Q: Which surface of the target does the binder cover?

A: The target is a HicB family protein from Actinomycetes. The starting antibody Fv covers one face of a helix, with both nonpolar and acidic side chains, and the loops beside it. All structures and binding effects discussed here are computed, not measured.

Q: Here is the target sequence: MSMNTSVIVNHYSYRVQWSAEDGEYVGTCAELPGLSWLDESPAKTLNGIQKVAGEAVADMEANGGKIPEPYGPLFV

And here is the starting Fv: VH: QVQLVQSGAEVKKPGASVKVSCKASGYLSKFDYMHWVRQAPGQGLEWMGYIIIYNGRTKYNEKFRGKATMTSDTSASTAYMELSSLRSDDTAVYYCARSRVDQLAFDYWGQGTTVTVSS VL: DIVMTQSPSTLSASVGDRVTITCKASQDVYNYLAWYQQKPGKAPKLLISDANNLESGVPSRFSGSGSGTEFTLTISSLQPDDFATYFCQQVYSTPYTFGQGTKLEIK

The two are predicted to dock like this:
Amino acid sequence: MSMNTSVIVNHYSYRVQWSAEDGEYVGTCAELPGLSWLDESPAKTLNGIQKVAGEAVADMEANGGKIPEPYGPLFV
Amino acid sequence: QVQLVQSGAEVKKPGASVKVSCKASGYLSKFDYMHWVRQAPGQGLEWMGYIIIYNGRTKYNEKFRGKATMTSDTSASTAYMELSSLRSDDTAVYYCARSRVDQLAFDYWGQGTTVTVSS
Amino acid sequence: DIVMTQSPSTLSASVGDRVTITCKASQDVYNYLAWYQQKPGKAPKLLISDANNLESGVPSRFSGSGSGTEFTLTISSLQPDDFATYFCQQVYSTPYTFGQGTKLEIK
């Protein structure tokens, strides 16, 4: 993953929520709606979803794909 | 740029099982989803579930849990769906379809596999 | 499960007509809505993603609009190639349910 791509992923919109169904926290990324990460604590969940988002974008970039632009502060 | 080629039509008796394959050729990301969709004769489309080929993770429509089993072969870029304990109302065309992690609509579809269950 | 209800179920129209197909979700699906075209004996073809994003290679006479619970697919000037069945699908929450379909017939 390039330095420019790493900056882009750091600007994505992440959400960490408790999932009673899974008995864990679930992390999601608005720009990559197909991704999730489950972990036992909010901090681990945020780290996990950010890591897997970086991996997904690196894969898209390596295969010549467009990467999503961050929604930024206009995301609600 | 992705092509999905499914296995050929199957005719089965009630109580048998069938395994349908869906081979992806061309570019397929390890984060892509392979979905299975059913269409009974003259009917609409039903989402059955997905598998991620490269890690084998699945999500099923609960309606088809126990009926359908989805597996994958990462080295062959192939997804499989097995239908067990076939009944006449399992007669349908079964499609595989791809979605990307950043856009969840199904942008590439296989040609469909007709499964006919008759005694 | 999120129920997707299309209207009308059957639509008769002539070449050149402007047609609109409506899709209603039983709960908020935001913009996670797709439209597909299906011709007899063929797999569905994606027309619109994210409610209003026209897919590459799809004629510009197709457009999508809406968000939340109500969505429309519009064909601005109907062509002979457009007679088919159209499906909406929500991709917000599993199971990723489809509408029952709208058959667009020539008349």
């Amino acid at each position: 993953m390039s330095m420019n791509t790493s900056v882009i992923v750091n600007h994505y919109s992440y959400r960490v929520q408790w999932s009673a169904e899974d008995g864990e926290y679930v992390g999601t990324c608005a720009e990559l709606p197909g991704l999730s990460w489950l972990d036992e604590s909010p901090a681990k969940t945020l780290n996990g979803i950010q890591k897997v988002a970086g991996e997904a974008v690196a894969d898209m970039e390596a295969n010549g794909g467009k990467i999503p632009e961050p929604y930024g502060p206009l995301f609600v | 740029q992705v092509q999905l080629v499914q296995s050929g039509a199957e005719v089965k008796k009630p109580g048998a099982s069938v395994k349908v394959s869906c081979k992806a050729s061309g570019y397929l990301s390890k984060f892509d989803y392979m979905h299975w969709v059913r269409q009974a004769p003259g009917q609409g489309l039903e989402w059955m579930g997905y598998i991620i080929i490269y890690n084998g993770r699945t999500k099923y429509n609960e309606k088809f849990r126990g009926k359908a089993t989805m597996t994958s072969d990462t080295s062959a870029s192939t997804a499989y769906m097995e239908l067990s304990s076939l009944r006449s109302d399992d007669t349908a065309v079964y499609y595989c379809a791809r979605s990307r992690v950043d856009q969840l609509a199904f942008d590439y579809w296989g040609q469909g596999t007709t499964v006919t269950v008759s005694s | 499960d999120i129920v997707m209800t299309q209207s009308p179920s059957t639509l008769s129209a002539s070449v050149g007509d402007r047609v609109t197909i409506t899709c209603k979700a039983s709960q908020d699906v935001y913009n996670y809505l797709a439209w597909y075209q299906q011709k007899p004996g063929k797999a569905p073809k994606l027309l619109i993603s994210d409610a209003n994003n026209l897919e590459s290679g799809v004629p510009s006479r197709f457009s999508g609009s809406g968000s939340g619970t109500e969505f429309t697919l519009t064909i601005s000037s109907l062509q002979p190639d457009d007679f088919a069945t159209y499906f909406c699908q929500q991709v917000y929450s599993t199971p990723y349910t489809f509408g029952q379909g709208t058959k667009l017939e020539i008349k």

How do they meet?

A: Numbering runs sequentially along each chain, with VH and VL marking the binder's heavy and light chains. In CDR-H1, VH Y27, S29 and F31 line the helix. VH Y33, V101 and L104 and VL Y32 gather around target P33 and G34, while VH D102 lies against target M60 and P68.

Q: What happens with VH Y27H and F31L together?

A: Predicted binding is weaker. In the baseline, VH Y27 rests on target N63, and VH F31 spans target V52, E55, A56 and D59. The candidate has no reliably modelled pose, so its contacts are unknown and neither change can be singled out.

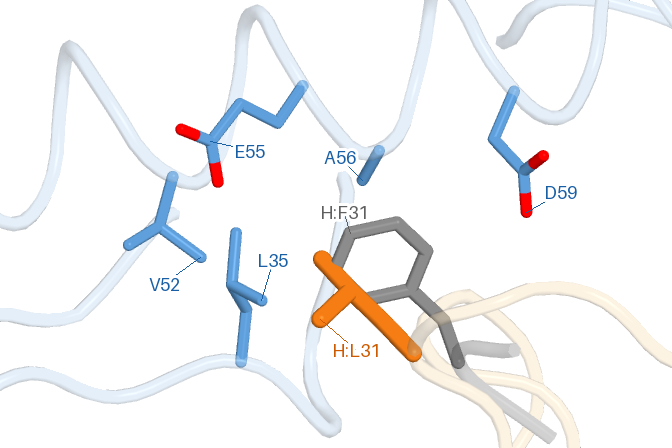
VH F31L beside target V52, E55, A56 and D59, with the old side chain gray, the new one orange and target residues blue. Dashes in these pictures mark polar contacts in a single prediction; the description keeps to bonds found in a majority of the models.

Q: What about VH Y33Q, also in CDR-H1?

A: It is a predicted gain and becomes the baseline. Tyrosine presses against target G34 and hydrogen-bonds to its backbone. Glutamine keeps the bond without the packing, which suggests that a slimmer, flexible polar group suits this spot better than a ring.

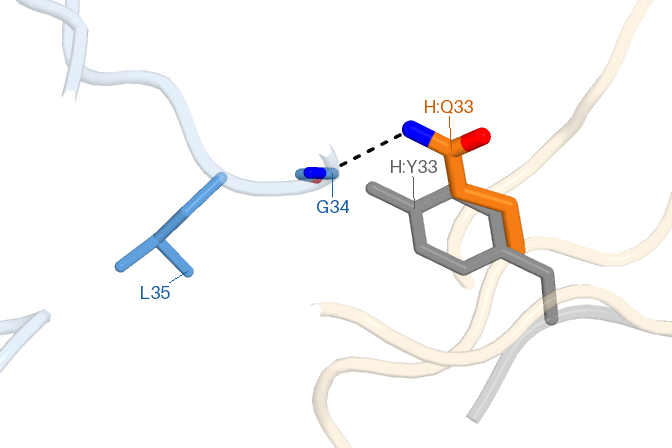
VH Y33Q near target G34 and L35.

Q: How does VL Y32F in CDR-L1 fare?

A: It ranks about the same and is not kept. Tyrosine only grazes target A30 and P33, whereas phenylalanine settles against P33. The hydroxyl appears to contribute little.

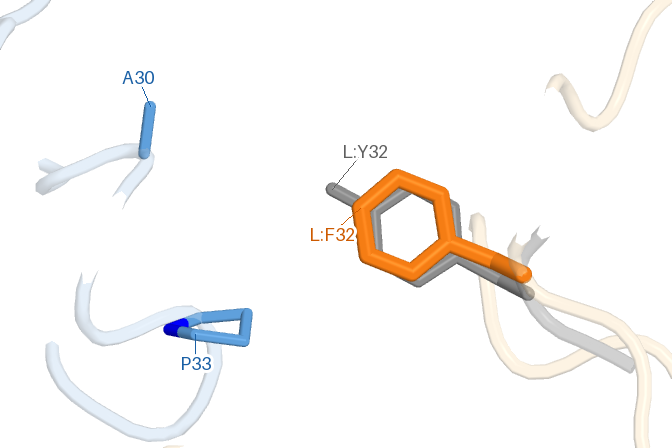
VL Y32F beside target A30 and P33.

Q: And VH F31L with Q33V?

A: That is a large predicted loss. Valine cannot make the side-chain hydrogen bond to target G34, and leucine lacks the flat ring that covers target L35 and the helix. Either could matter, but the candidate's placement is too uncertain to tell.

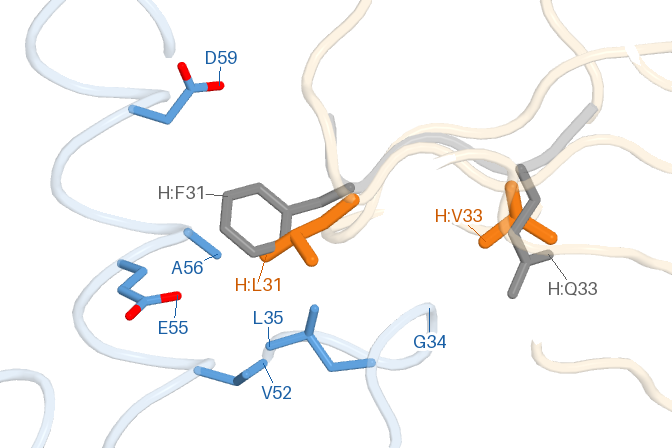
VH F31L and Q33V with target G34, L35, V52 and A56.

Q: What does VH Q33E with D102Y do?

A: It ranks far worse, with no dependable pose. The baseline has VH Q33 bonded to the target G34 backbone and VH D102, in CDR-H3, against target M60. Glutamate loses the amide's hydrogen-bond donor and tyrosine adds bulk, though both explanations are conjecture.

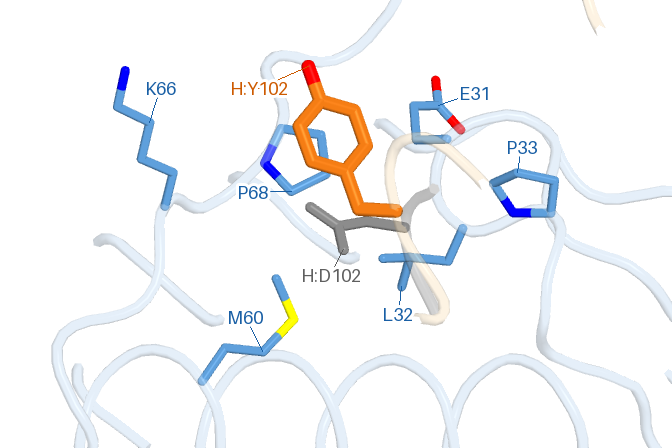
VH D102Y among target P33, M60, K66 and P68.

Q: What about VH L104F alone, in CDR-H3?

A: It is predicted to weaken binding greatly. Leucine sits against target P33, and with phenylalanine the complex cannot be placed confidently. Both are nonpolar, so the likely problem is shape: a larger, rigid ring may not fit.

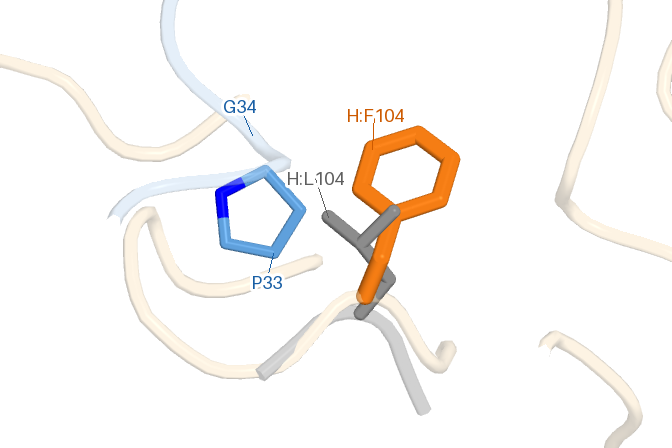
VH L104F next to target P33 and G34.

Q: How do VH D102F and Q103N do together?

A: The pair is computed to be unfavorable. Phenylalanine touches target M60 just as aspartate does, and VH 103 has no lasting target contact with either side chain. The contacts do not explain the loss.

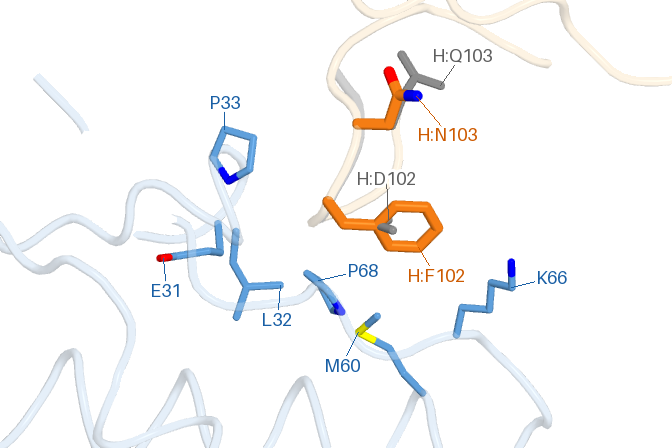
VH D102F and Q103N near target P33, M60 and P68.

Q: And VH S29H with F31W?

A: Predicted binding is essentially unchanged, so the baseline stays. Histidine keeps serine's hydrogen bond to target D59 and adds packing there and on M60. Tryptophan retains target L35, V52 and A56 but gives up E55 and D59. Elsewhere, VH Y27 meets target D59 and VH K30 forms a salt bridge with target E55, while VH V101 leaves target L32. These shifts may cancel.

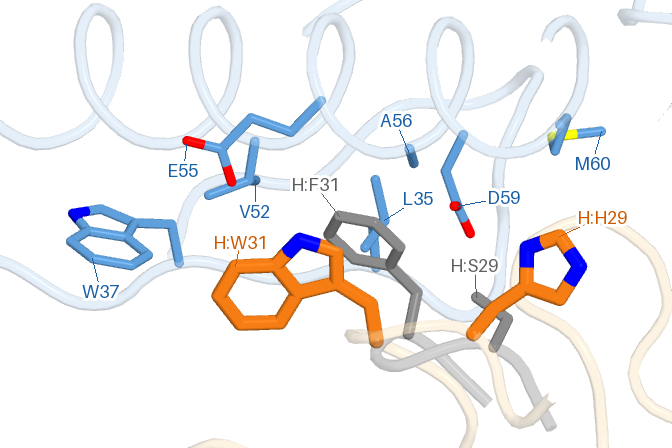
VH F31W and S29H with target L35, V52, A56, D59 and M60.

Q: What does VH F31S do by itself?

A: It ranks worse. Phenylalanine covers target L35 and the helix face, while serine merely brushes L35 and A56. VH K30 gains a backbone hydrogen bond to target D59, but VH Y27 loses its bond to target N63 and VH D102 leaves target M60. A large side chain here probably helps seat the surrounding loops.

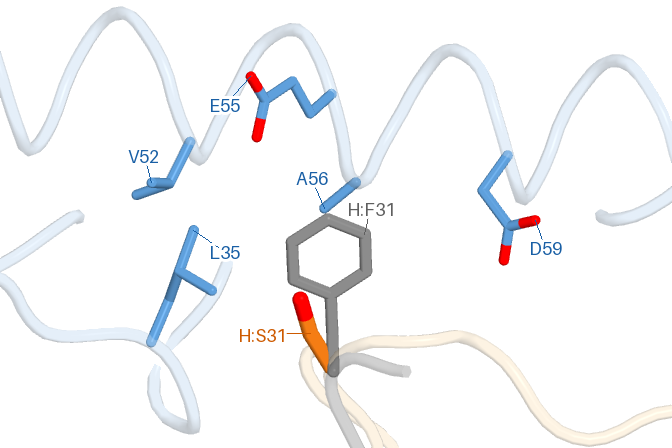
VH F31S facing target L35, V52, E55, A56 and D59.

Q: What about VH D102E with VL Y32F?

A: Predicted binding is stronger, and both changes enter the baseline. Glutamate, a methylene longer than aspartate, reaches target P68 as well as M60. VL F32 again turns a glancing contact with target P33 into packing. Since VL Y32F alone is neutral, the glutamate's reach is the likelier source of the gain.

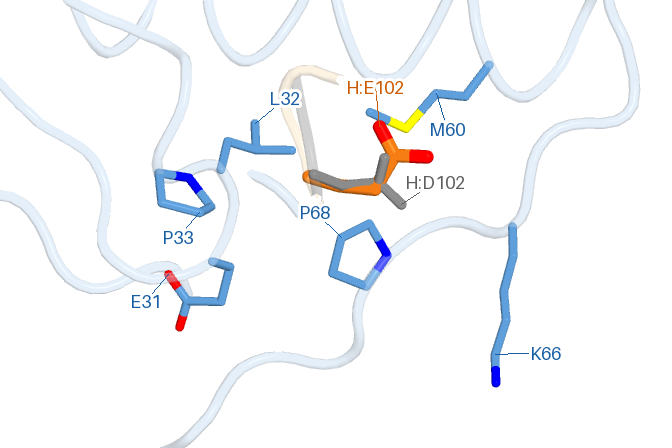
VH D102E near target M60, K66 and P68.

Q: How does VH Y27L with E102H compare?

A: It is a predicted loss. Leucine still touches target N63 but cannot make tyrosine's hydrogen bonds to D59 and N63. Histidine holds target M60 but loses P68. VH R57 also loses its bond to target S36, and added packing of VH F31 on target D59 apparently does not compensate.

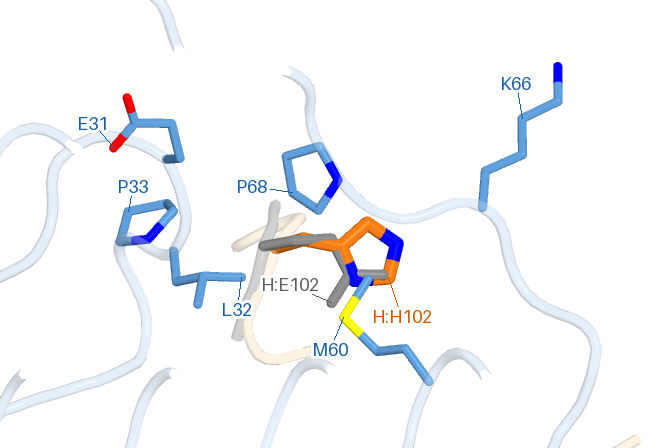
VH E102H beside target M60, K66 and P68.

Q: And VH Q103N on its own?

A: It is computed to be neutral and is not adopted. Neither amide engages the target steadily. This hints that the earlier loss with VH D102F and Q103N owes more to the phenylalanine, although the baseline differs.

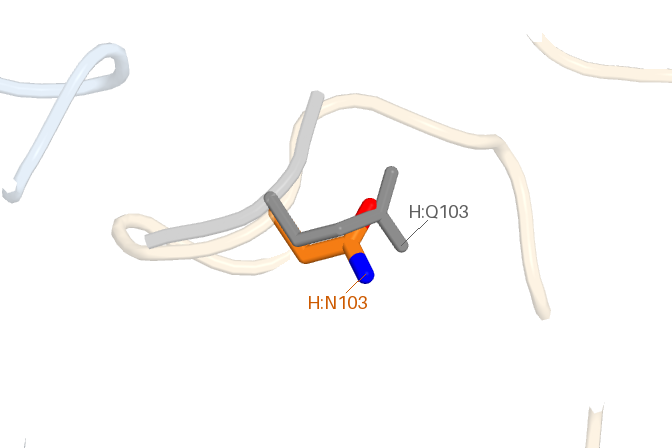
VH Q103N, with no target residue near enough to draw.

Q: What happens with VH L104E?

A: Predicted binding is much weaker. Glutamate keeps leucine's contact with target P33 and adds packing and a hydrogen bond at the G34 backbone. VH R65 gains a salt bridge to target E21, while VH R57 loses its bond to target S36. Stripping water from a charge beside proline may cost more than the new contacts return.

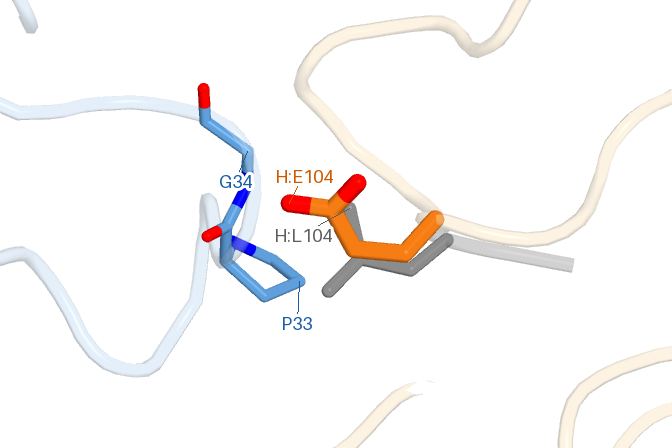
VH L104E alongside target P33 and G34.

Q: What about VH I52E and Y54R in CDR-H2?

A: The pair is computed to be favorable and is carried forward. Neither old residue holds a steady target contact. Arginine now hydrogen-bonds to the backbone of target S36, on a strand, and lies against V52, while glutamate skims S36. VH R57 adds packing on target L38, as does VH F31 on target D59. Long polar side chains seem to suit this strand, though the two changes are not separated.

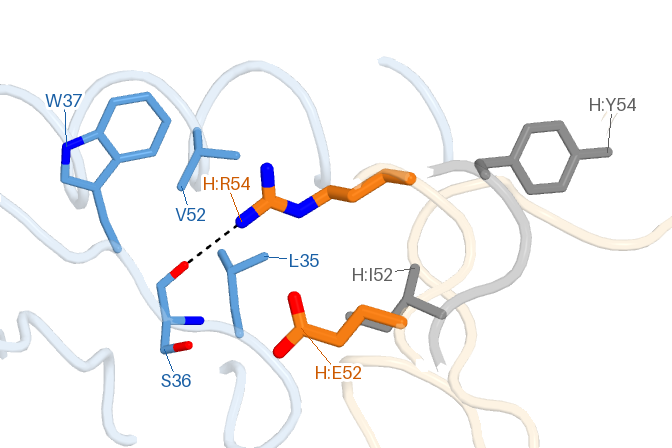
VH Y54R and I52E with target L35, S36, W37 and V52.

Q: How do VH E102Y and VL F32Y fare?

A: They are predicted to weaken binding. At VH 102, tyrosine keeps target M60 but trades P68 for K66. VL F32 has no stable contact in this baseline, and tyrosine there only just reaches target Y71. The result fits a poor tolerance for rings at VH 102, without isolating it.

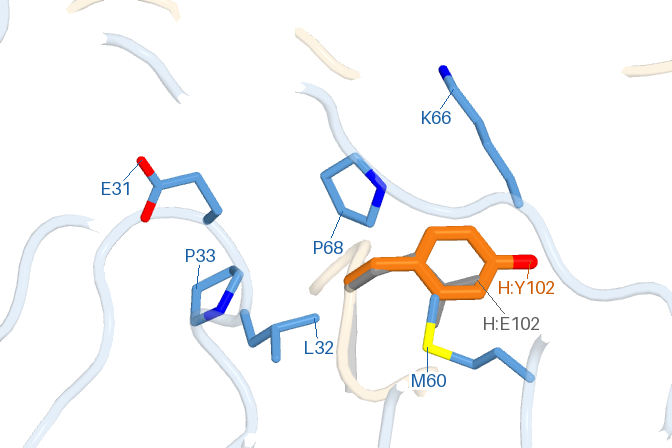
VH E102Y among target M60, K66 and P68.

Q: And VH Y27L with R57T?

A: This candidate ranks worse. Leucine drops the hydrogen bonds to target D59 and N63, keeping only a faint touch on N63. In CDR-H2, arginine bonds to target S36 and lies across S36 and L38, whereas threonine seems too short to reach. Both losses plausibly contribute.

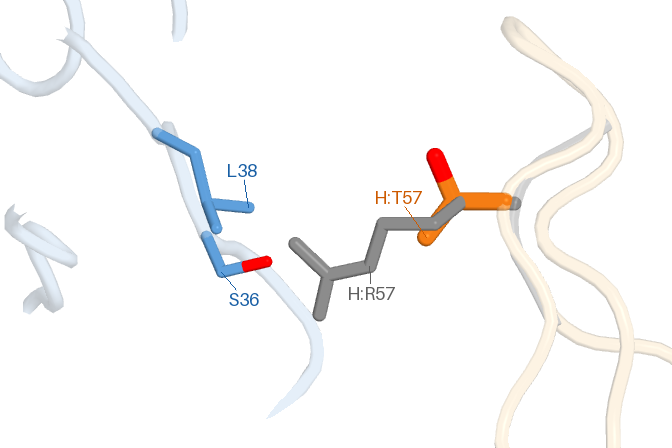
VH R57T near target S36 and L38.

Q: What do VH M34I and VL N52D do?

A: They leave predicted binding about level and are not kept. These positions, in CDR-H1 and CDR-L2, make no persistent target contact before or after.

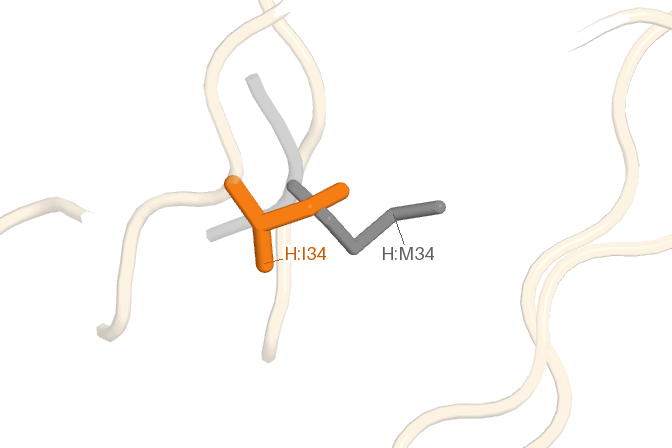
VH M34I, with no target residue within drawing range.

Q: What about VH I53L with F106M?

A: It ranks better and becomes the baseline. Neither position, in CDR-H2 and CDR-H3, contacts the target steadily in either form. VH Q33 even loses its hydrogen bond to target G34, and VH K59 its salt bridge to target E21. The contacts leave this gain unexplained, though a change in loop support is possible.

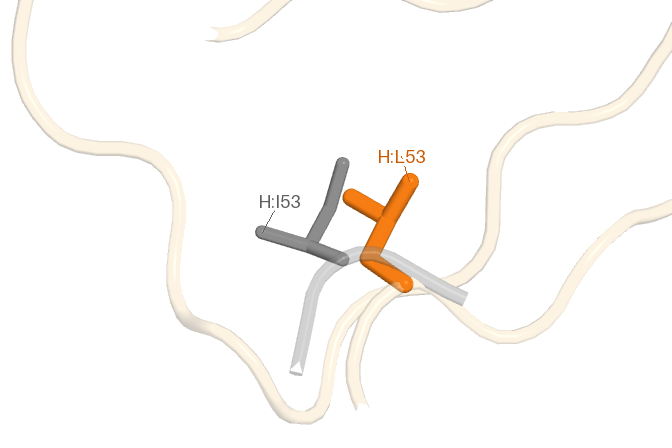
VH I53L, with no target residue close enough to show.

Q: Which design is best overall?

A: This baseline, whose predicted binding is far stronger than the start's, with a confidently modelled interface. It carries VH Y33Q, I52E, I53L, Y54R, D102E and F106M, plus VL Y32F.

Its sequence is: VH: QVQLVQSGAEVKKPGASVKVSCKASGYLSKFDQMHWVRQAPGQGLEWMGYIELRNGRTKYNEKFRGKATMTSDTSASTAYMELSSLRSDDTAVYYCARSRVEQLAMDYWGQGTTVTVSS VL: DIVMTQSPSTLSASVGDRVTITCKASQDVYNFLAWYQQKPGKAPKLLISDANNLESGVPSRFSGSGSGTEFTLTISSLQPDDFATYFCQQVYSTPYTFGQGTKLEIK

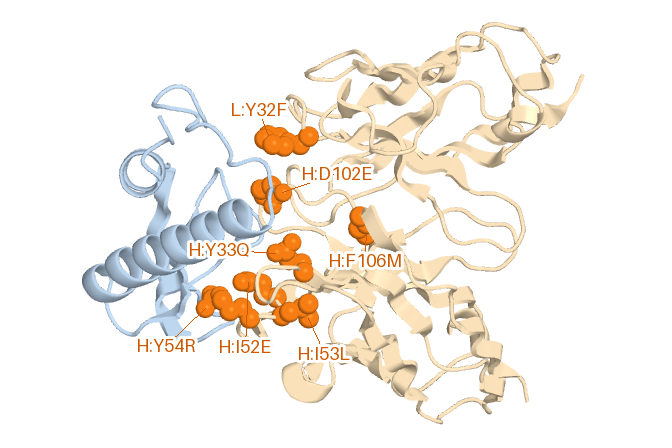
The whole final complex, with the target pale blue, the binder pale orange and side chains that differ from the start as orange spheres.

Q: What does this target want from a binder?

A: Along the helix, the predictions favor a large aromatic at VH 31, flanked by hydrogen-bonding groups at VH 27 and 29 for target D59 and N63. At the neighboring loop, they favor glutamine at VH 33 and leucine at VH 104 against target P33, with the unvaried VH V101 pairing its backbone with target G34. Glutamate at VH 102 spans target M60 and P68.

They also favor a polar CDR-H2, where VH E52, R54, N55 and R57 all hydrogen-bond to target S36. At the edges, VH R57 and R65 form salt bridges with target D22 and E21, and VL Y30 and F32 rest on target V76 and F75, respectively.

The clearest changes to avoid are phenylalanine or glutamate at VH 104 and serine at VH 31. Rings at VH 102 and replacements for VH Y27 or R57 also look unfavorable, though that evidence comes only from paired changes.